Side-chain swaps in a minibinder against a bacterial HTH cro/C1-type domain-containing protein

Target, a bacterial HTH cro/C1-type domain-containing protein: MEQNKNIYADARKKAGMTQAKASALMDTISEDRLARIEKDKVNVTPEDILEMAAAYKRPDLCNYYCAHECAIGKQEVPALKISQLSDIVLNMLASLNAMDEKKNRLIEITADGKITDDEIEDFAKIQSQLDRISILVDTLKLWVNQTLANGEINQEKYKEILAQLNK

Starting binder, a 76-residue minibinder: GSREDALVEFLRAGERNIEEFEDDPITFLIRLLQLFSEFLRLVRNGEITDEAWDDFKDRLSDNFEDAINAYEDYRQ

Backbone model:
């Protein structure tokens, strides 16, 4: 029998919890349902993911579900992989530096608000490069969310700042 | 051009607002990410100029380095 390589089982074990302890923290996931989720016997729901992410302090499980298991998200949500803060930033800045010539082309293509048929390939390539930079920005936002979940920053202060920024 | 000057100043004003949070490295980082996201939106729309691109991009490296160093100091 192949060993179970279920990401939700791995997350529970890394959080140091038995299935019994984990289900006790979850309003809608019984121990029996959790066991079936971890054996790939039932499909997880978005509500299952939210409870597991909170219980295990793993906000990245939400991105995993959206990018790999949700039929819509597979097409719309890029998979993110957290790394060290300095590595994310370095890659982001390097990708931005690689955009220097592409930025000039984009300004030229969009000058009159129309993209002609002979400009579509360049436009798509430039948007794809910008999408890669945006993925790195999203990865850094996930890094912040993980840092919050670990208890390394003041969550009340963070929520206040976000509310102030949305005014 | 005057449009180029206005766009450069818009982005630099955003940076000055972020400097208020130098003693709070996570807040600084969050606000820097928001400014960068606005910058990327301008780029996607073709609304960025050469001067604003070069000015903001060159300063962005220093701003993120400052954020990383402040976070590492905060953690210790």
């Amino acid at each position: 029998m192949e060993q179970n390589k279920n990401i939700y089982a791995d997350a529970r074990k890394k959080a140091g919890m038995t299935q019994a302890k984990a289900s006790a923290l979850m309003d809608t996931i019984s121990e029996d349902r959790l066991a079936r989720i971890e054996k790939d016997k039932v499909n997880v729901t978005p509500e299952d993911i939210l409870e597991m992410a909170a219980a295990y302090k793993r906000p990245d499980l939400c991105n995993y579900y959206c990018a790999h298991e949700c039929a819509i998200g597979k097409q719309e949500v890029p998979a993110l992989k957290i790394s060290q803060l300095s590595d994310i930033v370095l890659n982001m800045l390097a990708s931005l530096n690689a955009m220097d010539e592409k930025k000039n082309r984009l300004i030229e293509i969009t000058a009159d608000g129309k993209i002609t048929d002979d400009e579509i390939e360049d436009f798509a390539k430039i948007q794809s490069q910008l999408d890669r930079i945006s993925i790195l920005v999203d990865t850094l936002k996930l890094w912040v969310n993980q840092t919050l979940a670990n208890g390394e920053i003041n969550q009340e202060k963070y929520k206040e700042i976000l509310a102030q920024l949305n005014k | 051009g005057s449009r180029e000057d206005a766009l450069v100043e818009f982005l630099r004003a955003g940076e000055r607002n972020i400097e208020e949070f130098e003693d709070d490295p996570i807040t600084f980082l969050i606000r820097l990410l928001q400014l960068f996201s606005e910058f990327l939106r301008l780029v996607r729309n073709g609304e960025i100029t050469d001067e604003a691109w070069d000015d903001f991009k060159d300063r962005l490296s220093d701003n993120f380095e400052d954020a990383i160093n402040a976070y590492e100091d905060y953690r210790q």

The site was a largely helical target surface with a hydrophobic stretch including Leu85, Val89, Met92, Leu96, Ile133, Val137, Leu140 and Trp143. Binder helices 2 and 3 covered it, and formed salt bridges with target Asp100, Lys103 and Lys157. All complexes described here were modeled, and the binding outcomes drawn from them are predictions rather than measurements. Each mutant was compared with its parent, the best design up to that point.

The first swap, S37W, replaced a helix 2 serine that only grazed target Val137 and Lys141. Predicted binding was far weaker. The mutant could not be placed reliably on the target, which suggested that the space around the small serine could not take an indole ring.

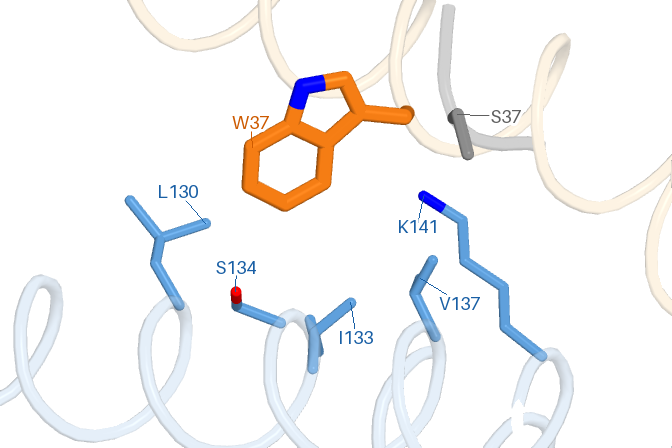
Binder swap S37W, with the old side chain in gray, the new one in orange, and target residues including Ser134, Val137 and Lys141 in blue. The close-ups each come from a single predicted structure, whose polar contacts are dashed; the text counts only contacts that most of the models share.

In helix 3, I68L altered a residue resting against target Leu85, Ser86 and Val89. The calculation strongly disfavored it. Leucine reached the same residues, although binder Leu29 lost its contact with target Trp143. The different branching may have disturbed the fit, but the contacts did not explain so large a loss.

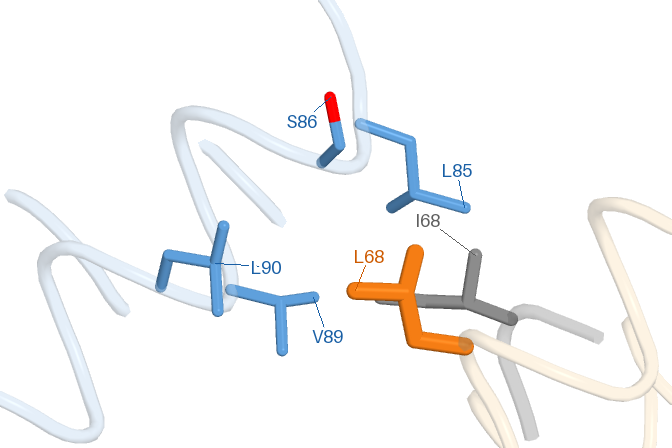
Binder swap I68L beside target Leu85, Ser86, Val89 and Leu90.

V43R exchanged a helix 2 valine that lay against target Leu130. This mutant was also predicted to bind far more weakly, and no dependable binding mode emerged. A long, charged side chain probably suited this small hydrophobic contact poorly.

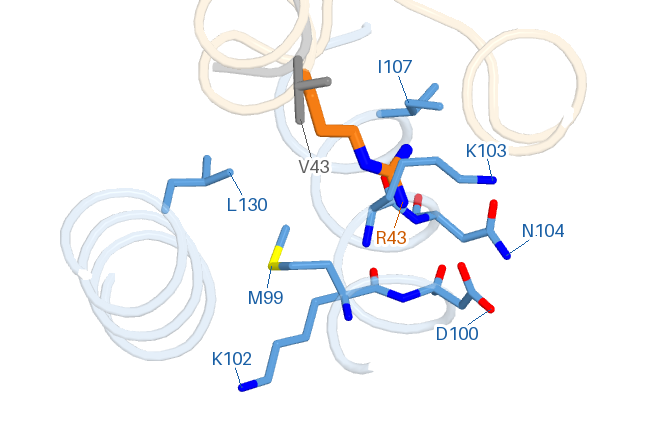
Binder swap V43R laid onto the parent's pose, near target Lys103, Ile107 and Leu130.

W53F changed a helix 3 tryptophan that contacted target Leu96, Met99, Asp100 and Lys103 and donated a hydrogen bond to Asp100. Predicted binding was weaker. Phenylalanine kept the packing partners, and binder Asp54 gained a salt bridge to target Lys103, but the hydrogen bond disappeared. The lack of a donor on the ring was the likely cost.

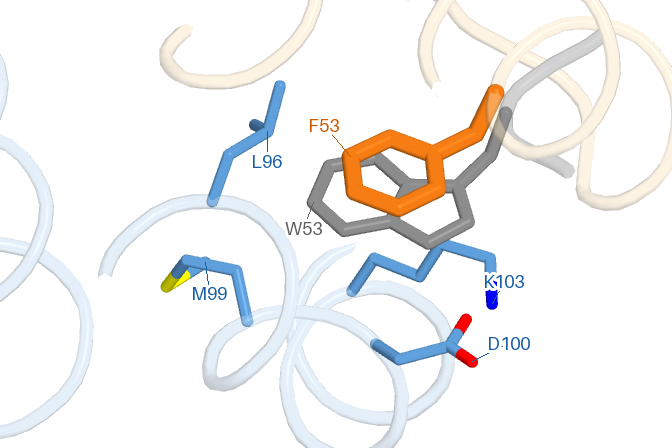
Binder swap W53F among target Leu96, Met99, Asp100 and Lys103.

L29Y+I30G altered neighbors in helix 2, where Leu29 had touched target Leu140 and Trp143, and Ile30 had touched target Val144 and Tyr158. The calculation favored the pair, and this mutant became the parent. Tyr29 kept the leucine's partners and added Val144, while Gly30 only brushed target Leu162 and Leu165. The binder shifted, bringing Leu11 of helix 1 onto target Leu85, Ser86 and Val89 and giving up some helix 2 contacts. Adding bulk at one position and removing it at the next may have let the helices settle differently, but neither swap was tested alone.

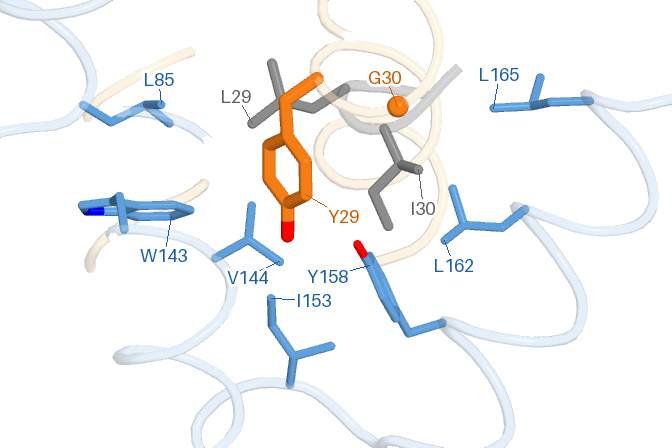
Binder swaps L29Y+I30G with target Trp143, Val144, Tyr158, Leu162 and Leu165.

L11W enlarged the helix 1 leucine that now lay on target Leu85, Ser86 and Val89. The swap was heavily disfavored by the calculation. The position of the binder became uncertain, probably because tryptophan was too bulky to fit against this target helix.

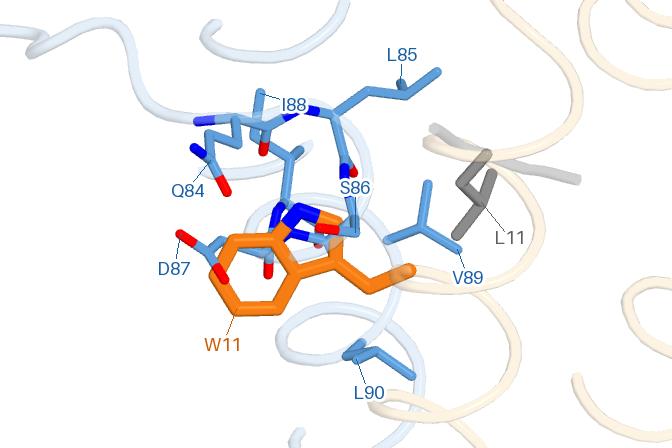
Binder swap L11W laid onto the parent's pose, beside target Leu85, Ser86 and Val89.

F64M replaced a helix 3 phenylalanine that, in the shifted pose, contacted target Leu93. Predicted binding was stronger, and the swap was carried forward into a new parent. Met64 also contacted Leu93, and binder Glu4 gained a contact with target Leu90. The flexible methionine may have preserved the hydrophobic contact while letting helix 1 sit closer.

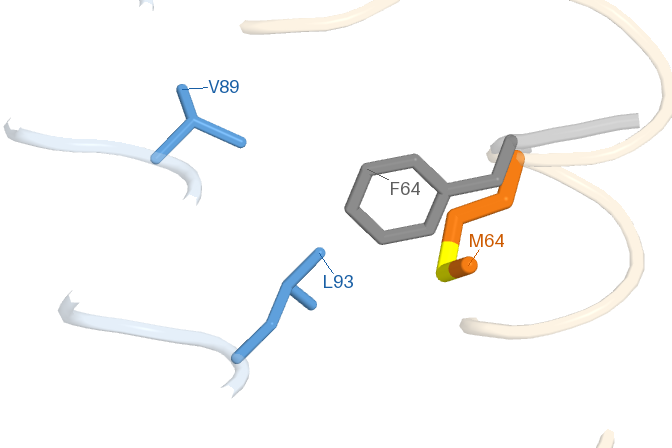
Binder swap F64M near target Val89 and Leu93.

Y29I+I48L changed binder Tyr29, then against target Leu85, Leu140, Trp143 and Val144, and the binder loop residue Ile48, against target Ile107. Predicted binding was about the same, so the parent was retained. Ile29 kept all its partners but Val144, and Leu48 only skimmed target Lys103. New contacts elsewhere, including a hydrogen bond from binder Glu15 to target Trp143, may have offset these losses.

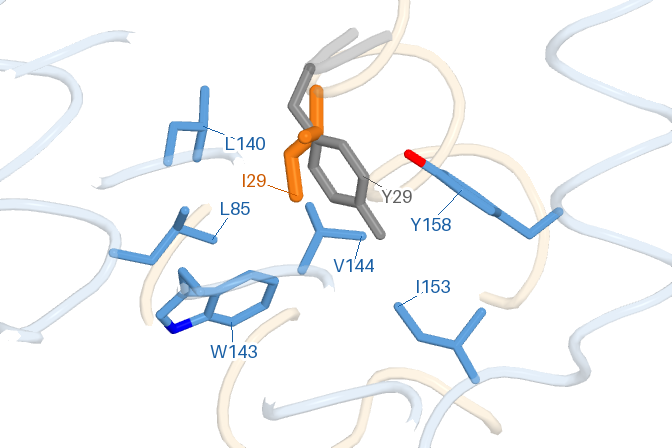
Binder swap Y29I with target Leu85, Leu140, Trp143 and Val144.

I48L was then made alone, again replacing the loop isoleucine that met target Ile107. The calculation showed no clear preference, and the swap was not kept. Leu48 this time lay against target Leu106 and Ile107, so either aliphatic side chain appeared adequate. Taken with the preceding mutant, this implied that position 29 did not strictly need tyrosine.

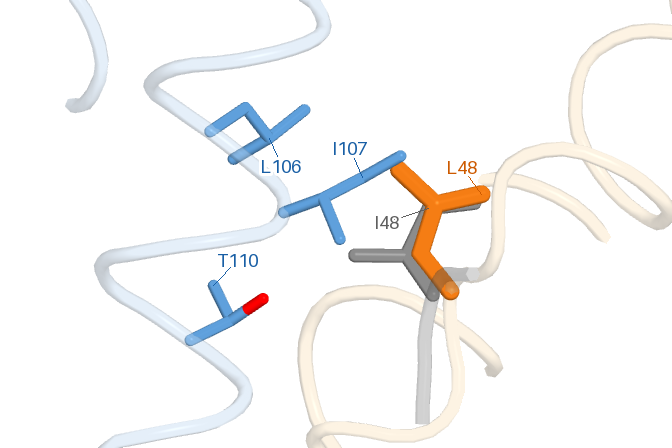
Binder swap I48L beside target Leu106, Ile107 and Thr110.

In D23E+W53Y, the helix 2 aspartate had touched target Lys157 and Ile161, forming a salt bridge with the lysine. The tryptophan had contacted target Met99, Asp100, Lys103 and Leu106, with its hydrogen bond to Asp100. Predicted binding was essentially unchanged, and the parent stayed. Glu23 kept the packing without the salt bridge, while Tyr53 hydrogen-bonded to both the side chain and backbone of Asp100. The contrast with phenylalanine supported a role for a donor at position 53, although the parent differed and a second swap was present.

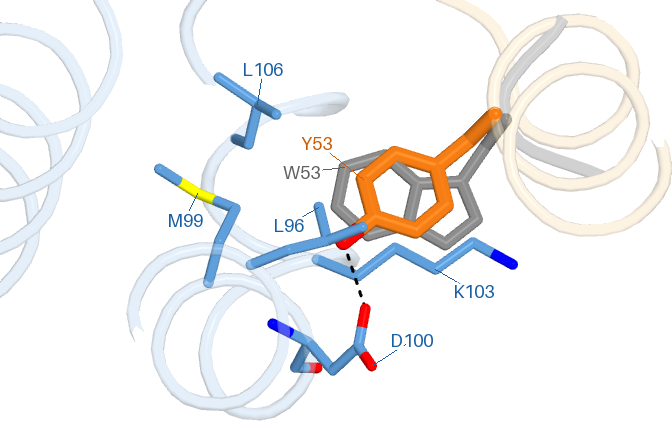
Binder swap W53Y among target Met99, Asp100, Lys103 and Leu106.

D23I+T27M replaced the same salt-bridging aspartate and a helix 2 threonine in marginal contact with target Ile161 and Leu165. Predicted binding fell sharply. Met27 settled against Ile161, but Ile23 made no lasting contact, and binder Glu4, Tyr29 and Phe36 each lost packing. Because glutamate had been tolerated without the salt bridge, the wider loss of packing or the removal of negative charge seemed a likelier cause than that bond alone. The effects of the two swaps could not be separated.

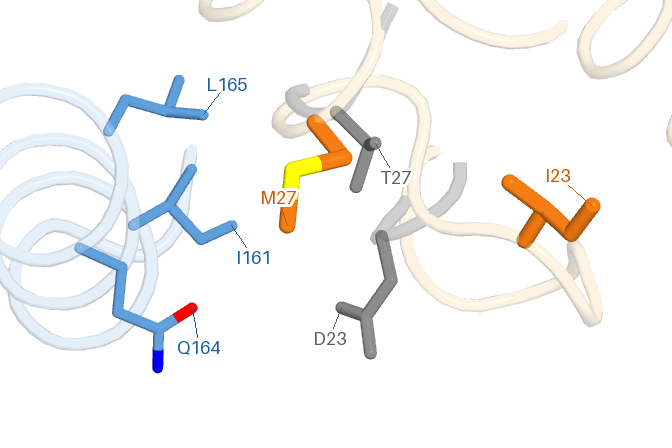
Binder swaps D23I+T27M, with the parent laid onto the new pose, near target Ile161, Gln164 and Leu165.

Q34F exchanged a helix 2 glutamine that rested on target Leu165 and hydrogen-bonded to Asn166. The calculation strongly disfavored this mutant and gave no trustworthy arrangement of the complex. Phenylalanine could not supply that hydrogen bond, and its rigid ring may have crowded the target's C-terminal helix.

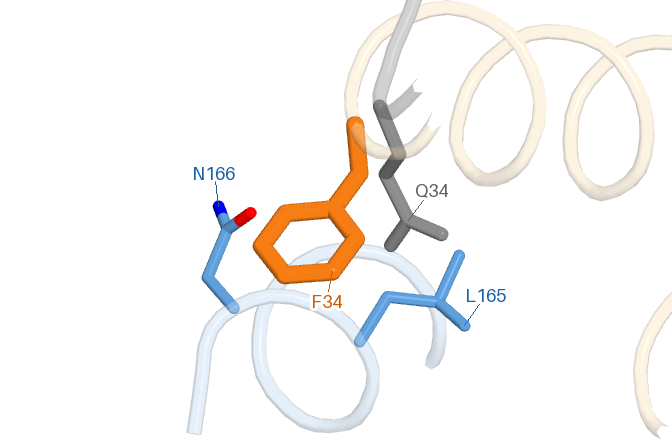
Binder swap Q34F beside target Leu165 and Asn166.

E22W+F36M involved two helix 2 positions. Glu22 had touched target Lys157 and hydrogen-bonded to the backbone of Asn154, while Phe36 had sat among target Met92, Leu96, Ile133 and Val137. Much weaker binding was predicted. Trp22 turned to target Trp143 and Ile153 without the hydrogen bond, and Met36 no longer reached Ile133. The lost polar anchor, a less completely filled hydrophobic patch, or both could have been responsible.

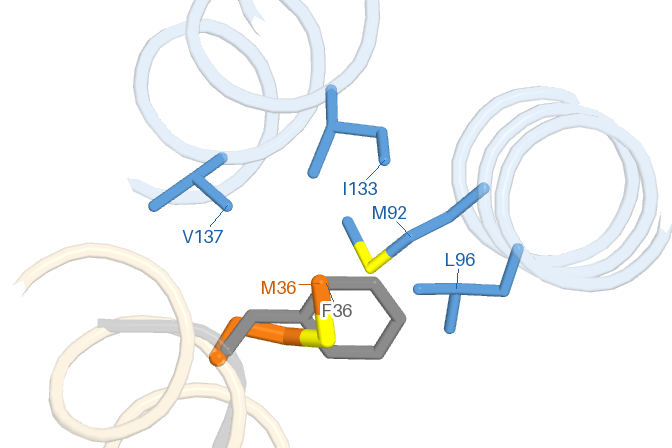
Binder swap F36M among target Met92, Leu96, Ile133 and Val137.

L33I altered a helix 2 leucine lying against target Leu140 and Lys141. It made little difference to predicted binding and was not carried forward. Isoleucine kept both partners, and scattered gains and losses elsewhere apparently balanced.

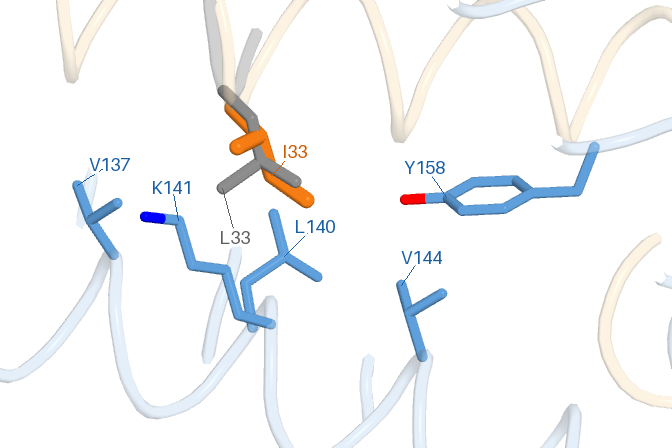
Binder swap L33I with target Val137, Leu140, Lys141 and Val144.

P25L replaced a helix 2 proline that had no consistent contact with the target. The calculation rated this mutant about level with the parent, which was retained. Leu25 only just reached target Leu85, suggesting a position too peripheral for the added hydrophobic surface to matter.

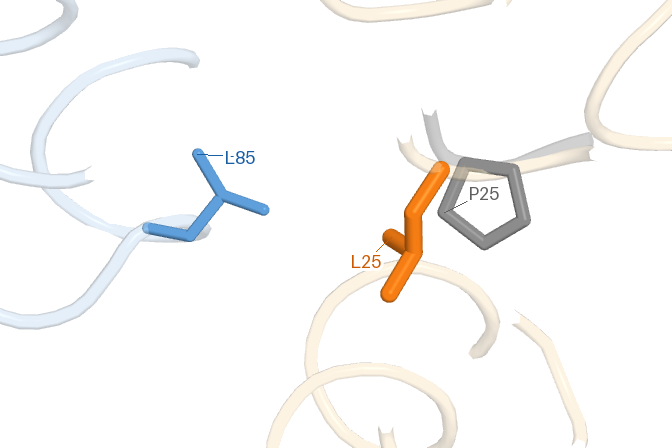
Binder swap P25L near target Leu85.

L60A shortened a helix 3 leucine that contacted target Leu93. Predicted binding was weaker. Alanine lost that contact and only grazed target Leu96, probably leaving a gap that a new contact between binder Leu33 and target Val137 did not make up for.

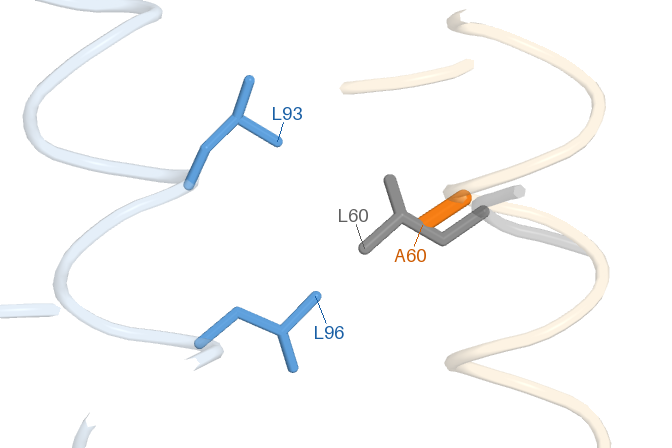
Binder swap L60A beside target Leu93 and Leu96.

The best design overall carried L29Y+I30G+F64M. Its predicted binding was far stronger than that of the starting binder, and its interface was modeled with confidence.

Final binder: GSREDALVEFLRAGERNIEEFEDDPITFYGRLLQLFSEFLRLVRNGEITDEAWDDFKDRLSDNMEDAINAYEDYRQ

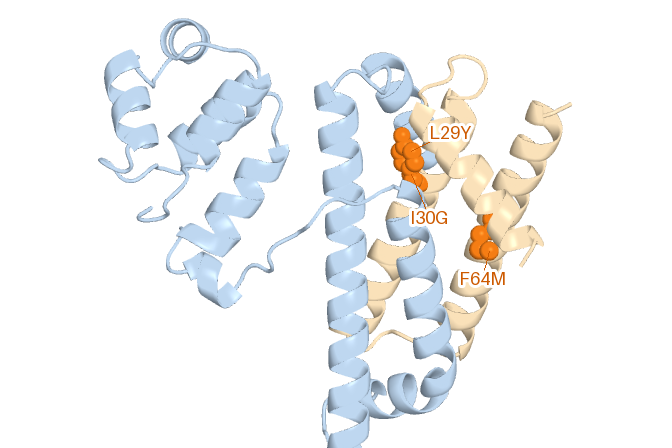
The whole final complex, with the target in pale blue, the binder in pale orange, and side chains that differ from the start as orange spheres.

The predictions favored a binder that covered the target's hydrophobic surface with all three helices. Helix 2 supplied the center through Tyr29, Leu33, Phe36 and Val43, with isoleucine tolerated at 29 and 33, and a large side chain at 29 favored in combination with glycine at 30. Helix 1 contributed Leu11 against target Leu85 and Val89. Against target Leu93, leucine was preferred to alanine at binder position 60 and methionine to phenylalanine at 64, while loop position 48 accepted isoleucine or leucine.

Around this core, the predictions favored an aromatic hydrogen-bond donor at binder position 53 facing target Asp100, and glutamine at 34 facing target Asn166. Acidic residues at 22 and 23, near target Lys157, appeared worth keeping, although that evidence came only from paired swaps. The changes to avoid, according to the calculation, were large aromatic rings at binder positions 11, 34 and 37, arginine at 43 and, at least in the starting pose, leucine at 68.